# Antibody variants against a Treponema arsenate reductase family protein

The target is an arsenate reductase family protein from Treponema: MIQIFGTTKNFDTKKAQMWFKERRIPFQFVDLKEKTMSRGEFESVVDSLARTAGSRADAVALLADKKSKDYASFAYLDDADKEEKLFENQFLLRLPVCRNGKNATTCGLEMKIWESWR

The starting Fv, with heavy (HC) and light (LC) chains each numbered sequentially: VH: QVQLQQSGPRLVRPSQTLSLTCAISGDSVSSSSAIWSWIRQSPSRGLEWLGRTIYSSRWIDDYAVSVKSRITVNPDTSRNQFTLQLNSVTPEDTALYYCARREPPLTESEEFKMYWGQGTLVTVSS VL: QSALTQPASVSGSPGQSITISCTGTSSDVGKLNDVSWYQQHPDKAPKVLLYEVDNRASGVSSRFSGSKSGNTASLTISGLQAEDQADYHCSSFTGSGLYVFGGGTKLTVL

Predicted starting complex, target first:
């Protein structure tokens, strides 16, 4: 089951939903304005990205939206505080966050990776 | 730069097969960003999406429920075109037929791209 | 239900704002961001105005805006002009996985 975490006003989130839908790839949309990721979901996202990024710190760096108004204050934190800050403020995530089970995660638009999820 | 040129008959008898062709220039039918569609318009039904094909590792086809048993949309990479085949037509299939290419933008700075063929008015009558 | 409901006609005077509704279900409008709007002048192919509810296509005036509330998407035309007189169509990629159009709305500028 593919999950898309994002917001209805975010362009990349809307683009991802249309991309999967037009290709008949089933997905669940999770609106972060209605419900944020649980601690377990967030840990799974970070763990999955850490395997490809090489570390948890690098995964957290990939997940943070550098264009956010809150990025400057986030960038100042040490690594453990960065990870916790992302969990507490999931609008700071680089949206959409897409999952294919516990072991495949992307953030932002990753159509080439998504083709492999069919 | 992308152009869609339609061709096909304008008169078809009931029970026959309607075949229309949409020739593509300025792009490839196998472009993974493009959605190739057939749409028709009549005074009684308005605009009606008939079906589409998209290349995503393989060809993925979808058809409107009302015509699903009679329709095929076929891409042809060697001729760079796609066709509509509608079997067992009746006078209710009389309409102005369009082919179209849709390419939603990938980023906010990209333009929405939608291209239409010139339209083919098809009359189904004995 | 796969059909989208639009009013058959609307009218307005130059300078006014008008809104055209497009109502479907939760599965074809409410939960999804895949509504588009088209303008069609007589004897011409439709031209896309808005896509994904509220994104304007290239070259489309900021007088055209879109929104969605519940199961209804809306096209708003502000500062109505004579050339806005046309047919307007909404479309959606439905929850059943099909593209559908509304019945169309004829806008008359008085």
């Amino acid at each position: 089951m593919i999950q898309i975490f994002g917001t209805t006003k975010n362009f990349d989130t809307k683009k991802a939903q249309m991309w999967f839908k037009e290709r008949r790839i089933p997905f669940q949309f999770v609106d972060l304005k209605e419900k944020t990721m649980s601690r377990g979901e967030f840990e799974s996202v970070v763990d999955s990205l850490a395997r490809t990024a090489g570390s948890r710190a690098d995964a957290v760096a990939l997940l943070a939206d550098k264009k956010s108004k809150d990025y400057a204050s986030f960038a100042y934190l040490d690594d453990a505080d960065k990870e916790e800050k992302l969990f507490e403020n999931q609008f700071l995530l680089r949206l959409p966050v897409c999952r294919n089970g516990k072991n495949a995660t992307t953030c932002g638009l990753e159509m080439k990776i998504w083709e492999s999820w069919r | 730069q992308v152009q869609l040129q339609q061709s096909g008959p304008r008169l078809v008898r009931p029970s026959q097969t309607l075949s229309l062709t949409c020739a593509i220039s300025g792009d490839s039918v196998s472009s993974s960003s493009a959605i190739w569609s057939w749409i028709r318009q009549s005074p009684s039904r308005g605009l009606e999406w008939l079906g589409r094909t998209i290349y995503s590792s393989r060809w993925i086809d979808d058809y409107a429920v009302s015509v699903k048993s009679r329709i095929t949309v076929n891409p042809d990479t060697s001729r760079n075109q796609f066709t509509l085949q509608l079997n067992s037509v009746t006078p209710e299939d009389t309409a102005l037929y369009y082919c179209a290419r849709r390419e939603p933008p990938l980023t906010e700075s990209e333009e929405f791209k939608m291209y239409w063929g010139q339209g083919t008015l098809v009359t189904v009558s004995s | 239900q796969s059909a989208l409901t639009q009013p058959a006609s609307v009218s307005g005077s130059p300078g006014q704002s008008i809104t055209i509704s497009c109502t479907g279900t939760s599965s074809d409008v409410g939960k999804l961001n895949d509504v588009s709007w088209y303008q069609q002048h007589p004897d011409k192919a439709p031209k896309v105005l808005l896509y994904e509810v509220d994104n304007r296509a290239s070259g489309v005036s900021s007088r055209f805006s879109g929104s969605k509330s519940g199961n209804t998407a809306s096209l708003t035309i502000s500062g109505l002009q004579a050339e806005d007189q046309a047919d307007y169509h909404c479309s959606s990629f439905t929850g059943s996985g099909l593209y559908v159009f509304g019945g169309g709305t004829k806008l008359t500028v008085l």

All structures and binding effects here are computed estimates that only experiments could confirm.

## The loops around target Lys21, Glu22 and Arg23

The affinity of HC Arg102→Lys + LC Asn33→Val is estimated to be lower than that of the starting design, our initial baseline. Beforehand, HC Arg102 forms a salt bridge with target Glu22, and LC Asn33 rests against target Lys14. The mutant cannot be placed reliably on the target, so its contacts are unknown, and neither replacement can be blamed alone.

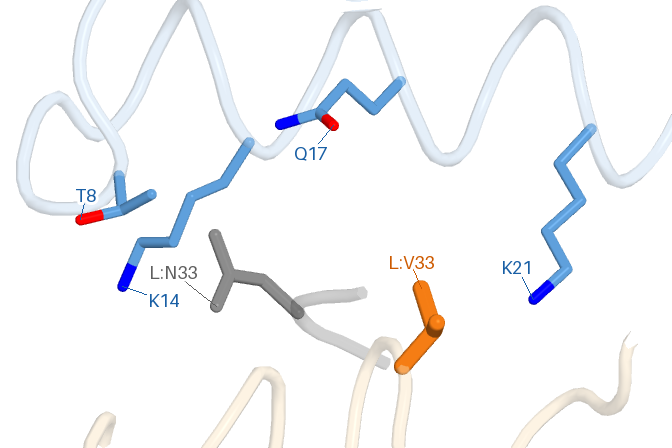
LC Asn33→Val near target Lys14, Gln17 and Lys21, with the old side chain gray, the new one orange and target residues blue. In every panel, a dashed line is a polar contact in that particular model; the text counts only contacts that most of the models share.

With HC Ile54→Leu + LC Asn33→Asp, the antibody is predicted to bind far better. HC Leu54 lies against target Arg23, as isoleucine does, while LC Asp33 trades the contact with target Lys14 for a salt bridge to Lys21. LC Phe93 loses its backbone hydrogen bond to target Lys21. The new charge pair is a plausible source of the gain, but a better fit of leucine could also contribute. This mutant becomes the baseline.

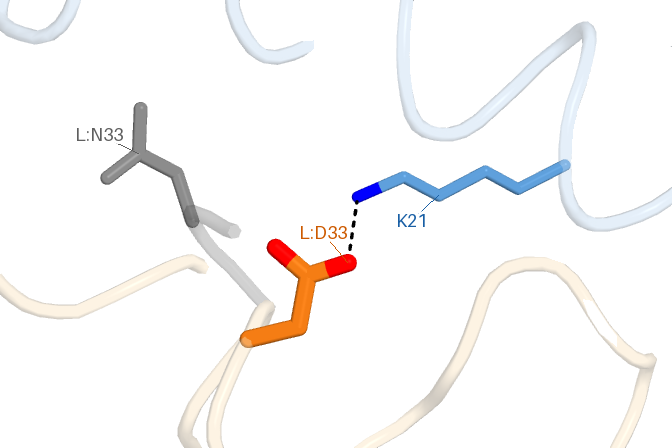
LC Asn33→Asp beside target Lys21.

## CDR-H3 and CDR-L2 near target Phe11 and Lys15

Against the target, HC Pro104→Asp + HC Glu108→Tyr makes for a worse predicted binder. HC Pro104 only grazes target Lys15, whereas aspartate forms a salt bridge with target Arg23. HC position 108 exchanges packing against target Phe11 for a backbone hydrogen bond to Lys15. Other contacts appear, but HC Ser32 and Pro105 lose their backbone hydrogen bonds to the target. Removing a rigid proline may reshape the loop at a cost the new contacts do not repay.

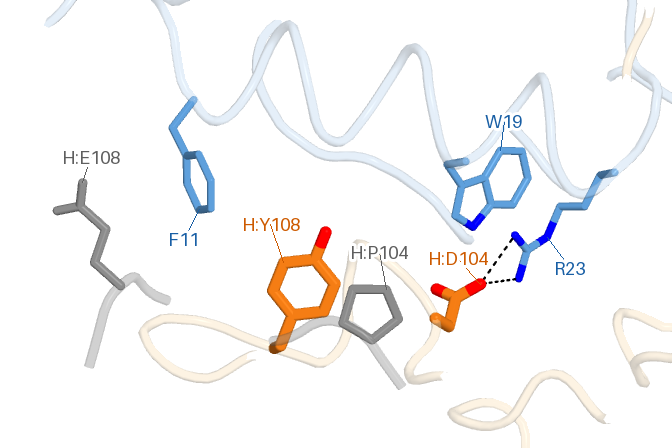
HC Pro104→Asp + HC Glu108→Tyr with target Phe11, Trp19 and Arg23.

LC Glu52→Met is expected to bind on par with the baseline. Methionine gives up glutamate's salt bridge to target Lys15, keeps the contacts with Lys14 and Met18, and adds packing against Phe11. Nearby, LC Asp34 loses its salt bridge to target Lys21. Nonpolar contact seems to compensate for lost charge pairing, and the baseline keeps glutamate.

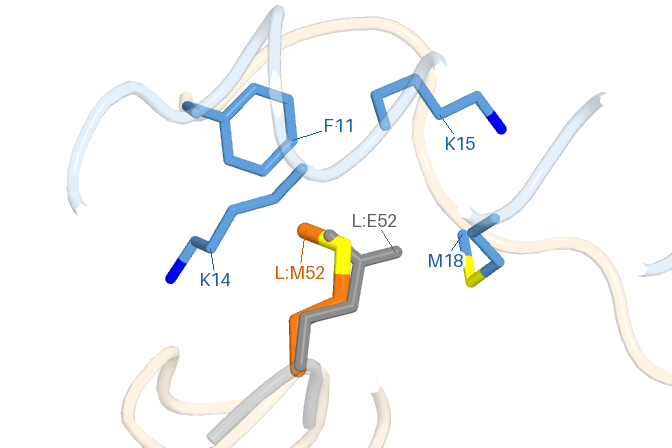
LC Glu52→Met among target Phe11, Lys14, Lys15 and Met18.

Assessed by computation, HC Arg102→Lys + HC Leu106→Ile underperforms the baseline. Lysine preserves the positive charge but scarcely reaches target Glu22, so the salt bridge disappears. HC Leu106 sits against target Met111, while isoleucine only brushes that residue and several others. Even conservative replacements alter reach and branching, and either loss could explain the result.

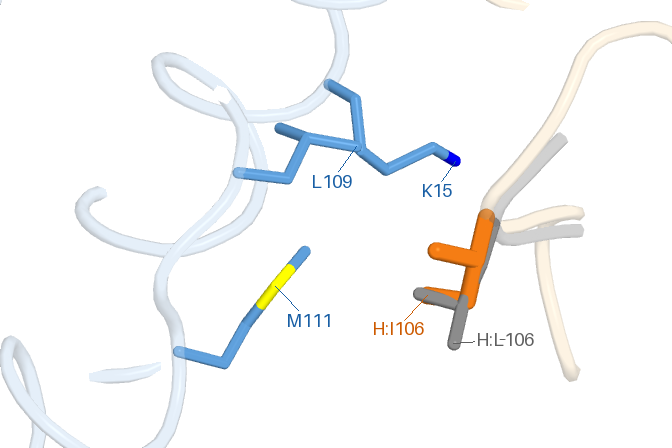
HC Leu106→Ile with target Lys15, Leu109 and Met111.

## CDR-H2 near target Glu22, Glu115 and Arg118

The modelled interaction of HC Arg58→Leu + HC Arg102→Asp loses a great deal of strength against the baseline. HC Arg58 lies near target Arg118, so removing its charge might relieve repulsion. However, HC Asp102 puts an acid where arginine pairs with target Glu22. No dependable structure emerges, so repulsion there remains an inference, and the effect of leucine alone is unknown.

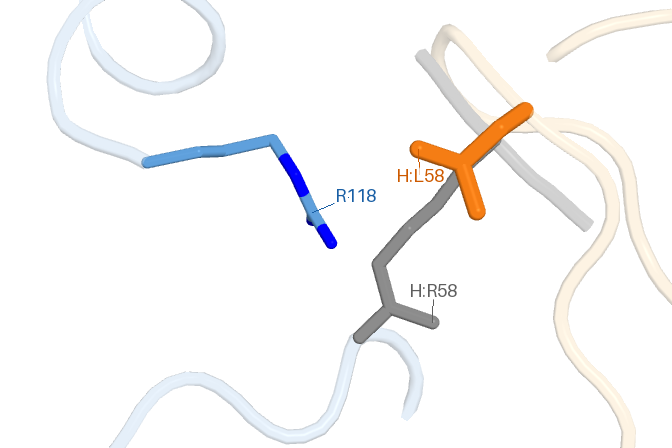
HC Arg58→Leu beside target Arg118.

The affinity of HC Arg52→His is estimated to be far lower than the baseline's. Arginine donates a hydrogen bond to the backbone of target Glu22. Histidine is shorter and usually neutral, so it probably cannot do the same, although the mutant's binding geometry is uncertain. Because this replacement comes alone, the loss can be assigned to this position.

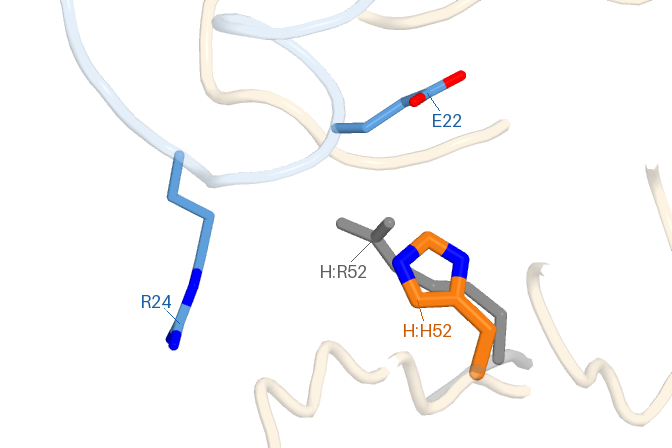
HC Arg52→His with target Glu22 and Arg24.

With HC Ser56→Arg + LC Tyr51→Met, predicted binding is far worse. In the baseline, HC Ser56 hydrogen-bonds to target Arg23, Glu115 and Arg118, and the framework residue LC Tyr51 leans on target Phe11. The mutant yields no trustworthy arrangement. A long cation may fit poorly between two target arginines, and losing the aromatic ring may also hurt.

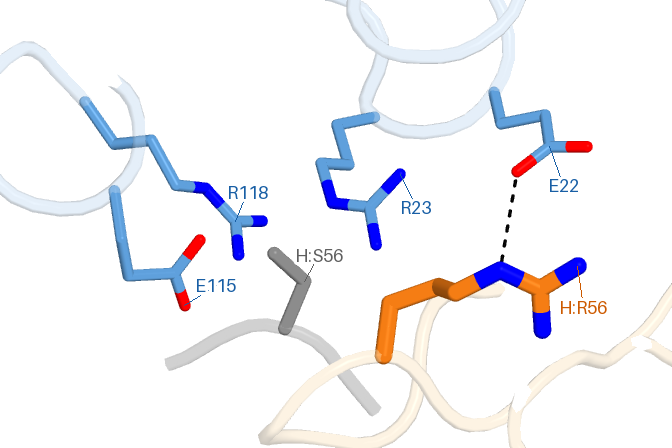
HC Ser56→Arg among target Glu22, Arg23, Glu115 and Arg118.

## CDR-L3 and CDR-H3

Against the target, LC Gly95→Asp makes for a better predicted binder and joins the baseline. Glycine has no consistent target contact, and aspartate only just reaches target Lys21. Elsewhere, HC Arg52 gains a salt bridge to target Glu22, HC Leu54 settles against that glutamate, and LC Leu32 meets target Gln17. Meanwhile, LC Asp33 and Asp34 lose their salt bridges to target Lys21, and LC Tyr51 leaves target Phe11. The benefit may come from this resettling, or from added negative charge near a basic surface.

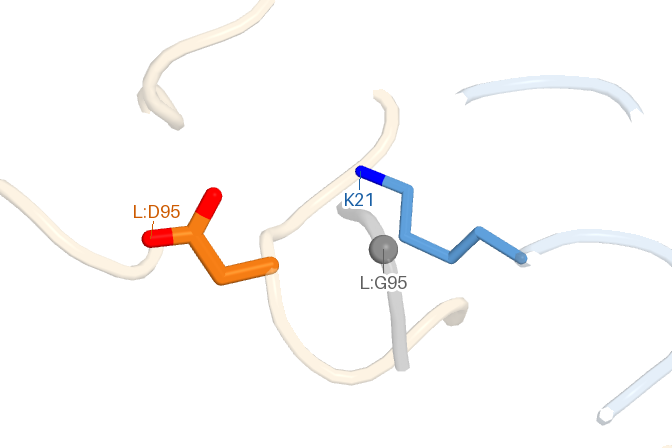
LC Gly95→Asp beside target Lys21.

HC Thr107→Lys + HC Phe112→Leu is expected to bind more tightly than the baseline, and both replacements are carried forward. HC position 107 skims target Phe11 with either side chain, and HC position 112 has no lasting target contact in either form. LC Tyr99 even loses its packing against target Glu22. The contacts do not explain this gain.

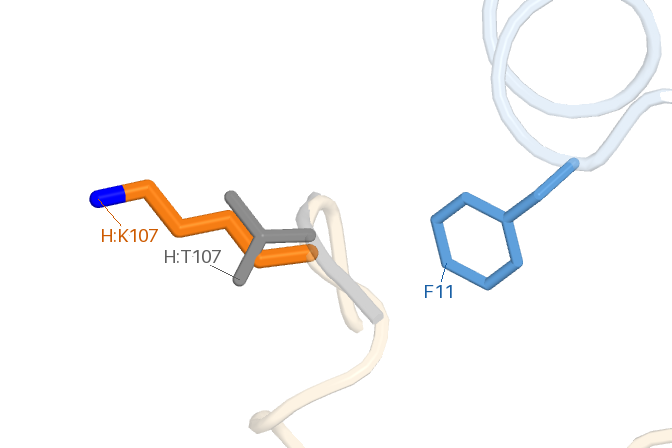
HC Thr107→Lys beside target Phe11.

In the predictions, HC Lys107→Ser + LC Asp95→Asn underperforms the baseline. HC position 107 remains marginal to target Phe11. LC Asp95 by now makes a backbone hydrogen bond to target Lys21, which asparagine reduces to a glancing contact. Packing also lapses between HC Leu54 and target Glu22, and between LC Leu32 and target Met18. This fits a preference for an acid at LC position 95, though the HC replacement may share responsibility.

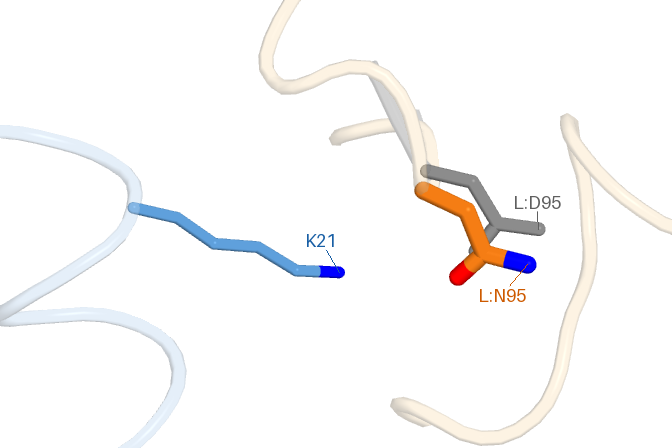
LC Asp95→Asn beside target Lys21.

The computed interaction of LC Ser96→Asp keeps about the strength of the baseline. Serine has no stable target contact, while aspartate adds a backbone hydrogen bond to target Arg24. That arginine now also lies near the positive HC Arg52, which may cancel the benefit. The baseline retains serine.

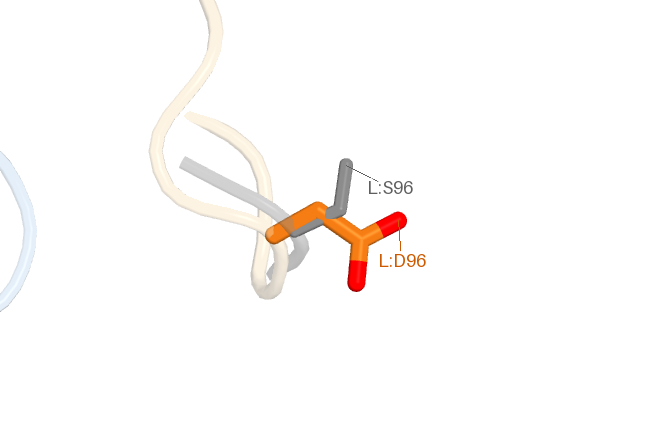
LC Ser96→Asp, with no target residue close enough to be drawn.

The affinity of LC Phe93→Arg + LC Asp95→Gly is estimated to be far lower than the baseline's. The phenylalanine ring spans target Met18, Lys21 and Glu22. Arginine stays against Lys21 and forms a salt bridge with Glu22 but leaves Met18, while glycine forfeits the hydrogen bond to Lys21. LC Leu32 also loses its packing, and LC Asp34 ends up near the like-charged target Glu22. Glycine is already the less favored residue at LC position 95, so the lost ring probably accounts for only part of the drop.

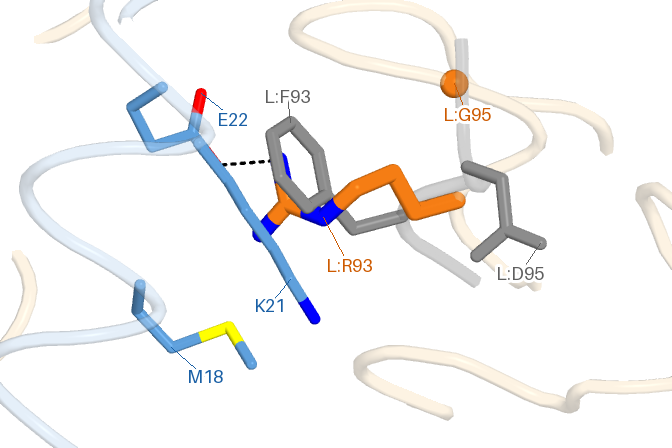
LC Phe93→Arg + LC Asp95→Gly with target Met18, Lys21 and Glu22.

With HC Ser109→Asp + LC Tyr99→Arg, the antibody is predicted to bind far worse. HC position 109 has no persistent target contact before or after. LC Tyr99 hydrogen-bonds to target Glu22, but arginine fails to engage it despite the complementary charge. HC Arg102 regains a salt bridge to that glutamate, yet HC Leu54, HC Ile60 and LC Leu32 each lose some packing. Losing tyrosine is the more evident explanation, although an indirect effect of the aspartate is possible.

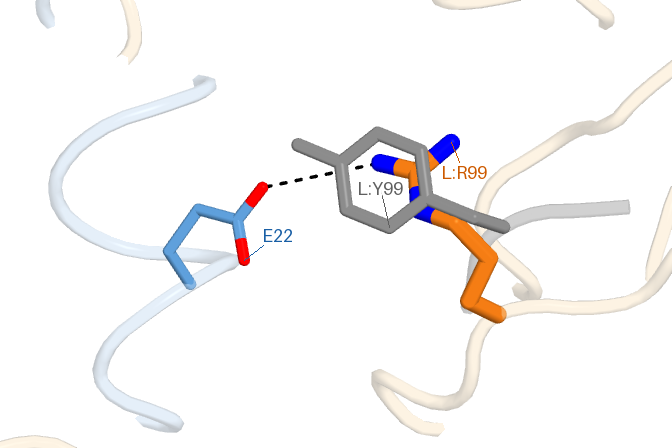
LC Tyr99→Arg beside target Glu22.

## The whole interface

The best design carries HC Ile54→Leu + HC Thr107→Lys + HC Phe112→Leu + LC Asn33→Asp + LC Gly95→Asp. Its interface is modelled with confidence, and it is predicted to bind far better than the start.

Its sequence is: VH: QVQLQQSGPRLVRPSQTLSLTCAISGDSVSSSSAIWSWIRQSPSRGLEWLGRTLYSSRWIDDYAVSVKSRITVNPDTSRNQFTLQLNSVTPEDTALYYCARREPPLKESEELKMYWGQGTLVTVSS VL: QSALTQPASVSGSPGQSITISCTGTSSDVGKLDDVSWYQQHPDKAPKVLLYEVDNRASGVSSRFSGSKSGNTASLTISGLQAEDQADYHCSSFTDSGLYVFGGGTKLTVL

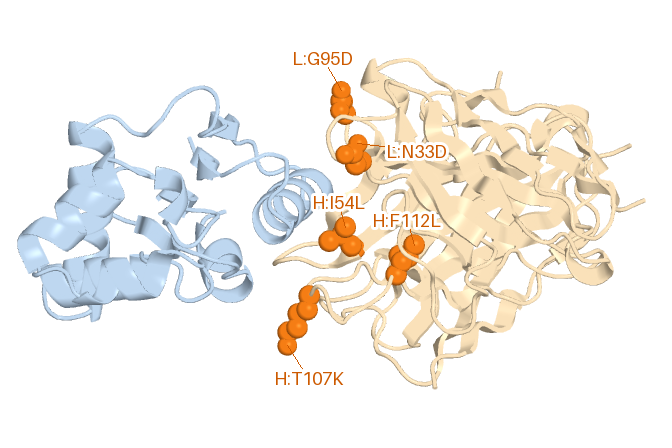
The final complex, with the target pale blue, the binder pale orange and side chains that differ from the start as orange spheres.

The predictions favor a binder that surrounds target Lys21 through Arg24. Target Glu22 takes hydrogen bonds from HC Arg52 and LC Tyr99, while the nonpolar HC Ile35, Leu54 and Ile60 cover target Glu22 to Arg24, and HC Asp62 pairs with Arg24. Small hydroxyl side chains at HC positions 56 and 57 suit the region around target Glu115. Arginine is the safer choice at HC position 102: its salt bridge is absent from the final model, but every mutant replacing it, always alongside another change, fares worse.

On the LC side, the predictions favor an aromatic Phe93 over target Met18 and acids at positions 33 and 95 near target Lys21, even without lasting salt bridges. LC position 52 accepts either glutamate or methionine. The models argue against histidine at HC position 52 and, less certainly because the replacements come in pairs, against removing HC Pro104 or placing arginine at HC position 56 or LC positions 93 and 99. Here, a new salt bridge appears to be a poor trade when it costs established packing and hydrogen bonds.